The target was deoxyribodipyrimidine photo-lyase from Vibrio.

Its sequence, as modelled: MKLVWLRRDLRAVDNAALNEALISGEPVCALFVATPQQWQQHDLAPIQADLIYRRLFALQEELSALNVPLLYREVATFADSVDAVQQVAVASGAKQVLANRDYELNEQKRDALAAERLQQHGIDWHSFDDKCVMAPGSV

The starting minibinder: DEEINELLTEIFREVFEKAKKEGATFFIIRDPDSDSESGLGVILIIKGKTAFEDDTKEKLTREEKIEKLRKYLEMIKNA

Here is the predicted structure of the unmutated complex.
């Protein structure tokens, strides 16, 4: 089992981590972790949450064509996201977690913590440069 | 919360067992560990068909959340 942790990359096309997970033919599952309480602090949370939900339902159809289950977990804080990924990865029996790199400092620290905790459970962390310069289907 | 976390772990295990057997699975669970101001919700979709759903917007106590999570686990096992 390979687990793909989706963050900003809610798409099935031109997704480096997803494409890499699918190469081996092993079962693949996708996970998105939401933190709506933190979003609510900025008055844009309802609009942002609605856009994310609409994208996830469309993404679910795209992933269904690839036989990739889509899981959504809601947690309170950014720090709780690492615990949520660990919980899902252990529960699924995943041997690898794959994600596209985030380049902001706080997200890199989060991902380093995630990698460390997953390794303590014998789960490998793999990250990829997702350099989509143009949207899929634009050319 | 240890009991809520154990129930969530069991729920995810059952969802993965369903996904292995059925394929095309979409599972949503709203944070049961969130602030008591938020409700609790679940949607399980298997092969484009809703197997079950619940959406409780009312504020739930810890004990009410645990009871609903136990019910969700049973419903997933039977779905």
């Amino acid at each position: 089992m390979k687990l793909v942790w989706l963050r900003r990359d809610l798409r099935a096309v031109d997704n480096a981590a997803l494409n890499e997970a699918l190469i081996s033919g092993e079962p693949v599952c996708a996970l998105f972790v939401a933190t709506p309480q933190q979003w609510q602090q900025h008055d844009l949370a309802p609009i942002q949450a609605d856009l994310i939900y609409r994208r996830l339902f469309a993404l679910q159809e795209e992933l269904s064509a690839l036989n990739v289950p889509l899981l959504y977990r809601e947690v309170a804080t950014f720090a709780d996201s690492v615990d949520a990924v660990q919980q899902v990865a252990v529960a699924s029996g995943a041997k690898q977690v794959l994600a596209n790199r985030d380049y902001e400092l706080n997200e890199q620290k989060r991902d380093a913590l995630a990698a460390e905790r997953l390794q303590q459970h014998g789960i490998d962390w793999h990250s990829f440069d997702d350099k989509c310069v143009m949207a899929p289907g634009s050319v | 919360d240890e009991e809520i976390n154990e129930l969530l772990t069991e729920i995810f295990r059952e969802v993965f067992e369903k996904a292995k057997k059925e394929g095309a699975t979409f599972f949503i669970i709203r944070d049961p560990d969130s602030d008591s101001e938020s409700g609790l919700g679940v949607i399980l979709i298997i092969k484009g068909k809703t197997a079950f759903e619940d959406d409780t917007k009312e504020k739930l106590t810890r004990e009410e959340k645990i009871e609903k999570l136990r019910k969700y686990l049973e419903m997933i096992k039977n779905a």

Nothing here was measured in an experiment; the structures and the effects on binding were all computed predictions.

The first variant changed E to P at position 37 of the binder, and against the starting design it was computed to be negative for binding. This loop glutamate had no lasting contact with the target, and proline only grazed target Q40. Proline may have restricted the loop unfavorably, but the contacts offered little explanation.

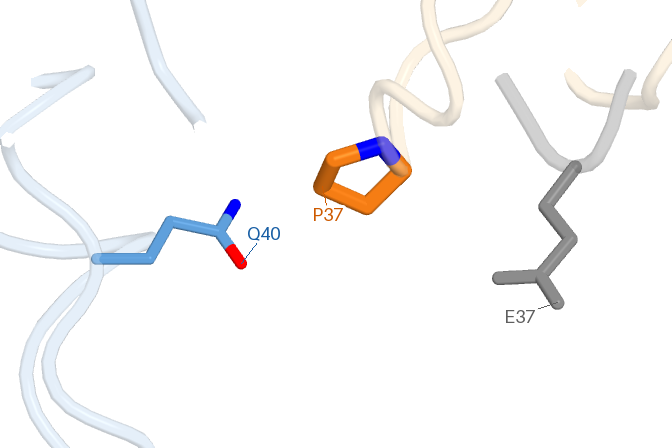
E to P at position 37, with the old binder laid onto the new pose, the old side chain gray, the new one orange and target Q40 blue. Throughout, dashed lines are the polar contacts of just the one model drawn; the text counts only contacts that most of the models share.

With F to M at position 16 and S to I at position 36, affinity was predicted to increase, and both replacements were carried forward. In the binder's first helix, methionine kept phenylalanine's packing against target M1, C29, L71 and S92 but gave up V88 and A91, while binder F27 lost its packing with target L71. Loop position 36 made no stable contact either way. A flexible nonpolar chain may have fitted more comfortably at 16, though neither replacement was tested alone.

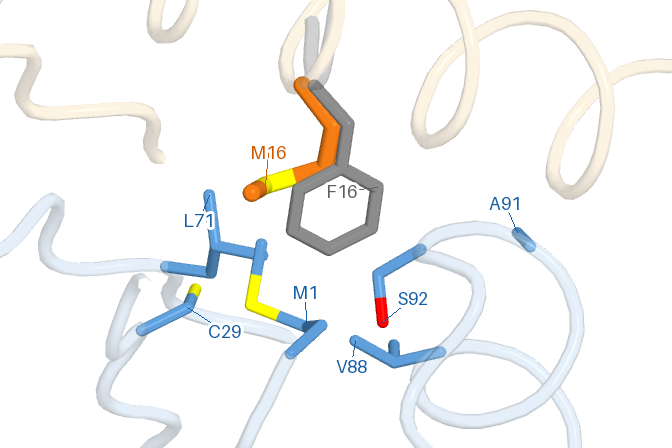
F to M at position 16, among target M1, C29, L71, V88, A91 and S92.

Given A to P at position 24 and M to L at position 75, the running best was expected to be outperformed, so this pair stayed too. Proline, just before the binder's first strand, rested against target S64 as alanine had. Position 75, in the second helix, had no consistent target contact, and binder I28 gained packing with target Y53. Perhaps proline steadied the entry to the strand, but the credit could not be divided.

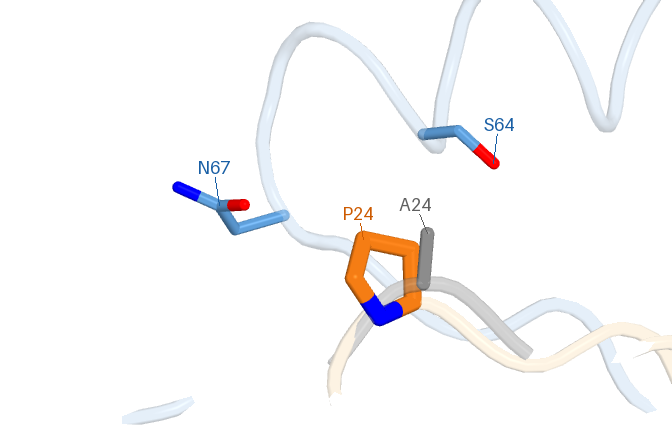
A to P at position 24, beside target S64 and N67.

Between the running best and a variant with F to N at position 27, the better predicted binder was the running best, by far. This strand residue had formed backbone hydrogen bonds with target L70 and Y72; with asparagine, the binder could not be placed reliably. Asparagine offers the same backbone, so the nonpolar ring probably helped hold the strand in position.

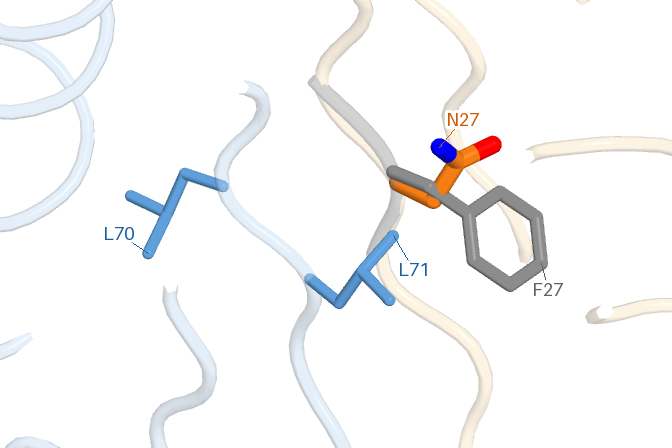
F to N at position 27, beside target L70 and L71.

The variant with F to H at position 26 and I to K at position 28 showed far poorer predicted binding. On the binder's strand, F26 had lain against target L56, F57, Q60 and L70, and I28 against target Y53, F57 and Y72. No dependable pose remained, plausibly because polar and charged groups suited this largely greasy surface poorly.

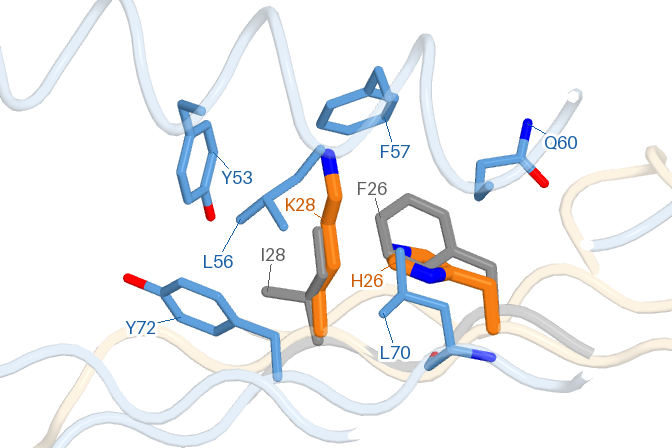
F to H at position 26 and I to K at position 28, laid onto the earlier pose near target Y53, L56, F57, Q60, L70 and Y72.

Changing L to I at position 8 and F to K at position 12 was computed to be strongly negative for binding. In the first helix, L8 had only brushed target R73 and Q87, whereas F12 had nestled against target L71, R73 and V88. The variant's placement was uncertain. A positive charge among nonpolar residues and beside an arginine seemed the likelier cause, though it was not isolated.

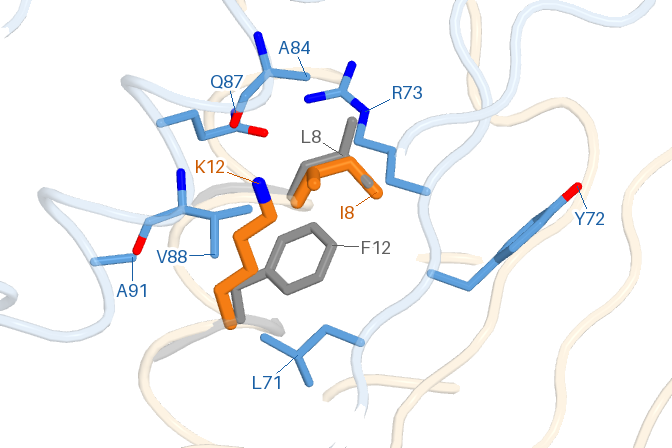
F to K at position 12 and L to I at position 8, laid onto the earlier pose near target L71, R73, Q87 and V88.

With V to L at position 15 and I to M at position 29, affinity was expected to fall sharply. Helix position 15 still just reached target L71. On the strand, methionine kept the backbone bonds to target Y72 and E74 but lost isoleucine's packing against R73. Despite some new contacts, binder F12 lost target L71, binder I28 lost target Y53, and binder D33 lost its salt bridge to target R73, suggesting an unfavorable shift across the interface.

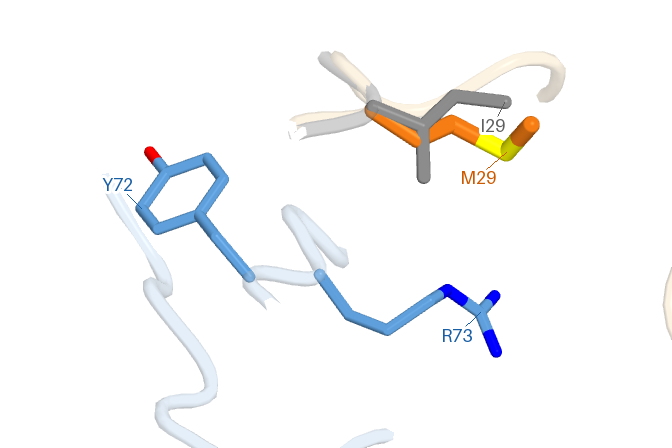
I to M at position 29, beside target Y72 and R73.

Given F to Y at position 27 and S to R at position 34, the running best was predicted to remain much the better binder. Binder F27 had paired with target L70 and Y72, loop residue S34 had no regular partner, and the variant yielded no trustworthy complex. Tyrosine's hydroxyl may have been hard to accommodate, but the arginine could also have contributed.

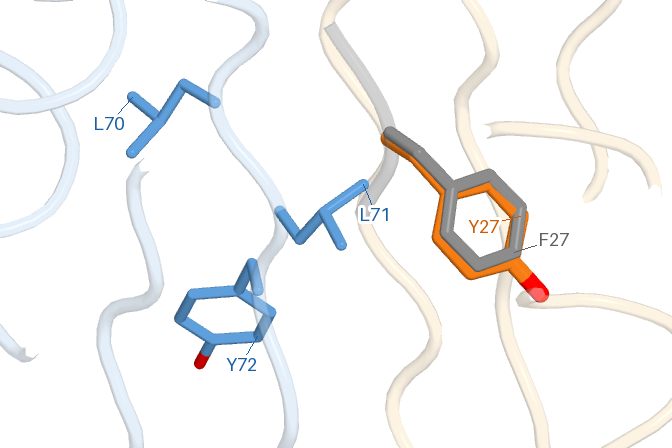
F to Y at position 27, beside target L70, L71 and Y72.

Of the running best and a variant with F to L at position 27, the predictions favored the running best by a wide margin. Leucine preserved the backbone bonds and packed against target L71, but binder F12 and M16 both lost that residue, and binder D33 lost its bridge to target R73. Being nonpolar was apparently insufficient; phenylalanine's shape may have organized the neighboring side chains.

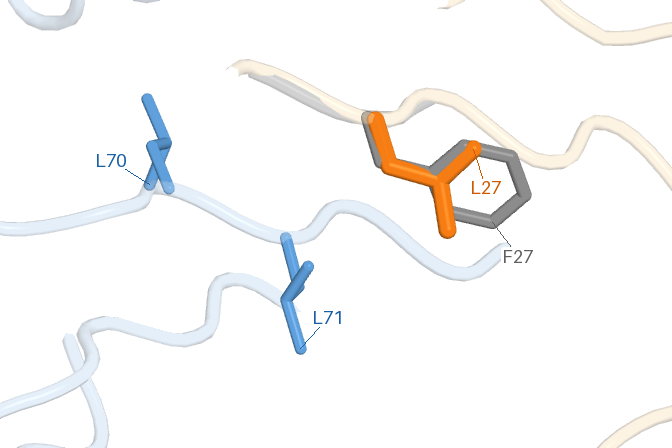
F to L at position 27, beside target L70 and L71.

The variant with F to M at position 27 and P to L at position 32 showed much weaker modelled binding. Methionine also kept the strand pairing and reached target L71, with the same losses at binder F12, M16 and D33. In the loop, leucine leaned on target P36 and E74, where proline had skimmed R73 and E74. The repeated losses suggested a similar packing problem at position 27.

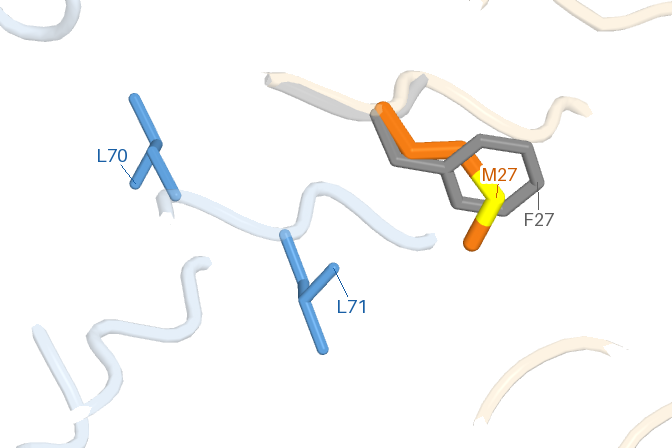
F to M at position 27, beside target L70 and L71.

Changing L to F at position 8 and V to I at position 15 was computed to be heavily negative for binding. The larger ring turned a glancing contact with target R73 into real packing, while position 15 stayed at the fringe of target L71. Binder M16 lost target L71, and binder D33 lost its salt bridge. The ring may have crowded the arginine, though either helix replacement could have been responsible.

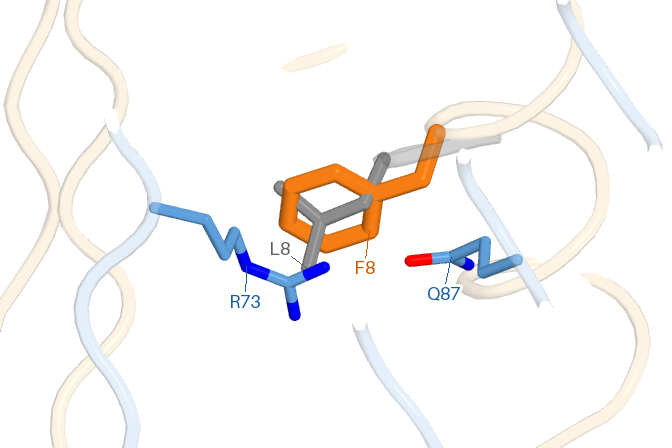
L to F at position 8, beside target R73 and Q87.

With P to V at position 32, affinity was predicted to decrease. Valine packed against target E74, which proline had touched only lightly, but the bridge from binder D33 to target R73 disappeared. Proline's rigidity probably helped shape this loop.

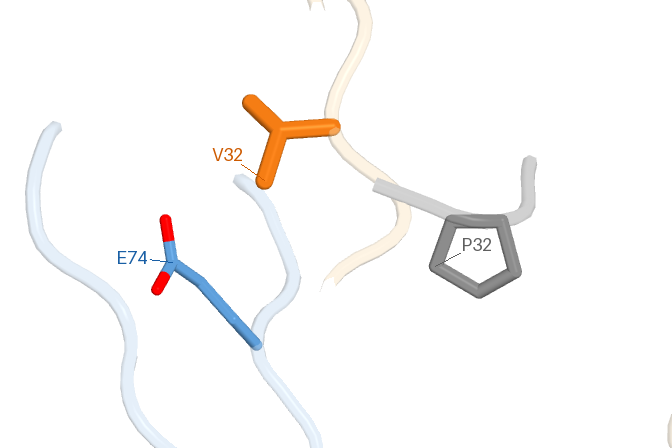
P to V at position 32, with the old binder laid onto the new pose beside target E74.

Given F to K at position 26, the running best was expected to stay far ahead as a binder. The ring that had covered target L56, F57, Q60 and L70 was gone, and no convincing pose emerged. This lone replacement showed that position 26 mattered by itself, presumably because a slender, charged chain could not substitute for a broad nonpolar face.

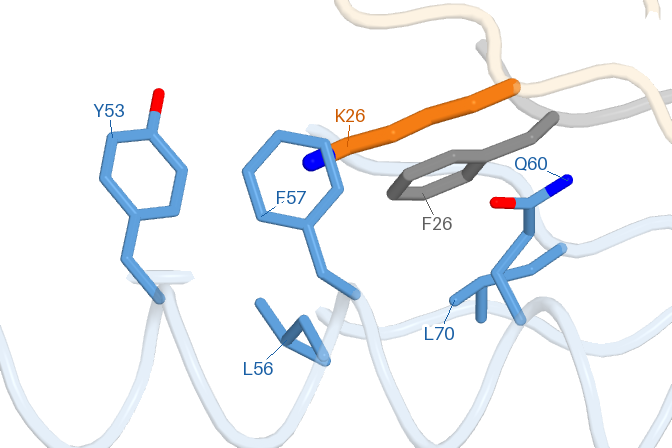
F to K at position 26, among target Y53, L56, F57, Q60 and L70.

Between the running best and a variant with F to L at position 26 and P to V at position 32, the far better predicted binder was the running best. Leucine retained target Q60 and L70 but lost L56 and F57, while valine spread onto target E74, V75 and A76. Binder F12 and M16 also lost target L71, and binder I28 lost target Y53. Since the valine alone had cost less, the smaller side chain at 26 probably added to the damage.

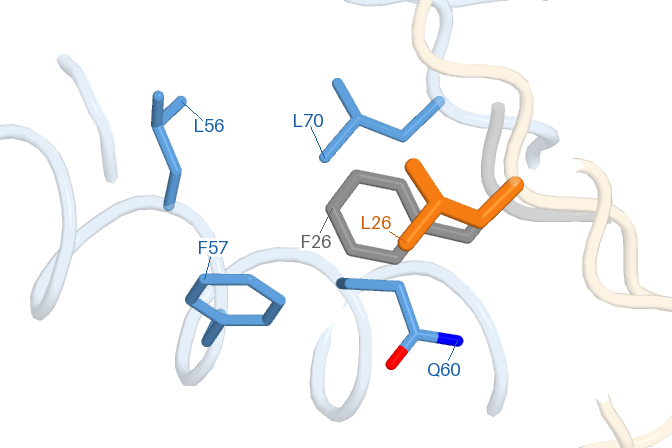
F to L at position 26, among target L56, F57, Q60 and L70.

The variant with N to E at position 5 showed better predicted binding and became the running best. Glutamate kept this helix position's backbone hydrogen bond to target Q87, added another hydrogen bond to it, and formed a salt bridge with target R73. Binder F12 gained packing with target Q87, while binder D33 gave up its own bridge. The helix may have been a better place than the loop from which to offer the arginine a negative charge.

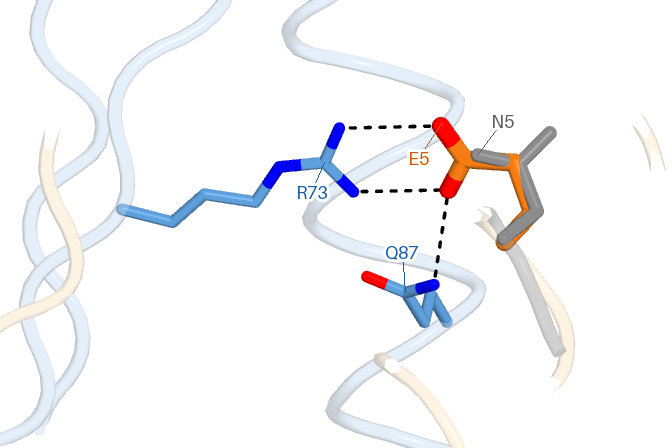
N to E at position 5, beside target R73 and Q87.

Changing F to Y at position 12 was computed to be negative for binding against this new running best. Tyrosine held on to target Q87 and V88 but lost L71 and R73. Target R73 switched its salt bridge from binder E5 to binder D31, and target L71 traded binder M16 for binder F27. The added hydroxyl seemed to have unsettled a site better suited to a nonpolar ring.

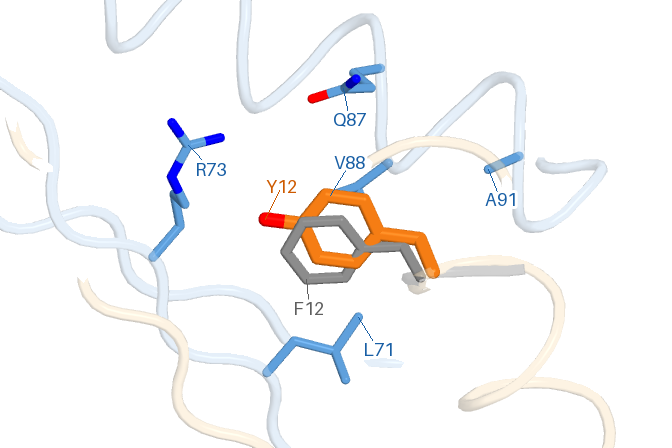
F to Y at position 12, among target L71, R73, Q87, V88 and A91.

With R to M at position 13 and F to H at position 27, affinity was expected to drop steeply. Helix residue R13 had made only marginal contact with target A91, while binder F27 had paired with the target's strand. The variant could not be positioned with confidence. Losing phenylalanine was the likelier cause, given the earlier single replacements there.

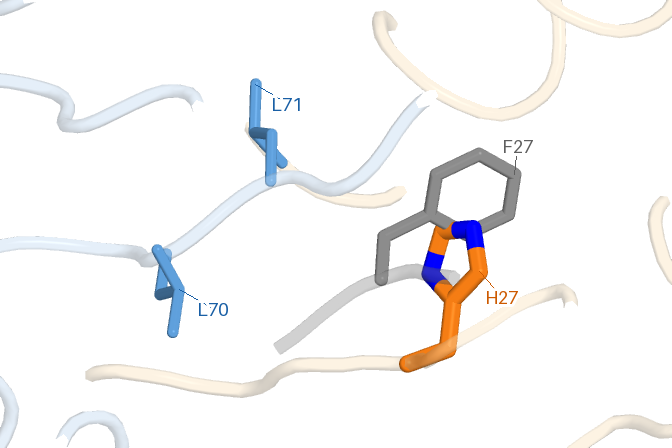
F to H at position 27, beside target L70 and L71.

Given A to F at position 19 and F to L at position 26, the running best was predicted to remain the far stronger binder. The new helix ring kept alanine's contact with target P69 and added N67, but leucine lost target L56 while retaining F57, Q60 and L70. Among other shifts, binder M16 exchanged target L71 for M1. Both variants with leucine at 26 had lost target L56, hinting at insufficient reach, although the bulk at 19 may also have hurt.

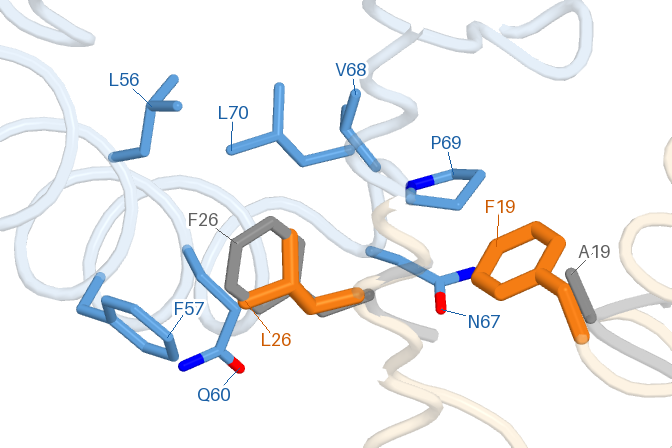
F to L at position 26 and A to F at position 19, among target L56, F57, Q60, N67, P69 and L70.

The best design overall carried N to E at position 5, F to M at position 16, A to P at position 24, S to I at position 36 and M to L at position 75. It was predicted to bind far better than the start, with a confidently modelled interface.

Its sequence: DEEIEELLTEIFREVMEKAKKEGPTFFIIRDPDSDIESGLGVILIIKGKTAFEDDTKEKLTREEKIEKLRKYLELIKNA

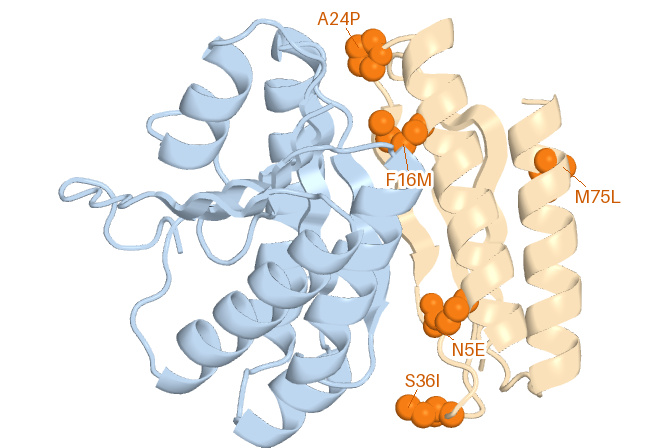
The whole final complex, with the target pale blue, the binder pale orange and the side chains that differ from the start as orange spheres.

So what did this target want? The predictions favored a binder strand whose positions 25, 27 and 29 paired with the backbone of target L70, Y72 and E74. They favored phenylalanine at 26, alongside isoleucine at 28, covering the nonpolar patch around target F57, and phenylalanine at 27, where every alternative tried fared far worse.

On the binder's helix, they favored phenylalanine at 12 and accommodated methionine at 16, both against target L71, with glutamate at 5 engaging target R73 and Q87. In the loops, proline was preferred at 32, while proline at 24 arrived only as part of a favorable pair.

The things to avoid, by these predictions, were polar or charged groups at positions 12, 26 and 27, and smaller nonpolar substitutes for the strand's rings. Extra contacts were no guarantee of better predicted binding, especially when they came with disturbed packing around target L71 and R73.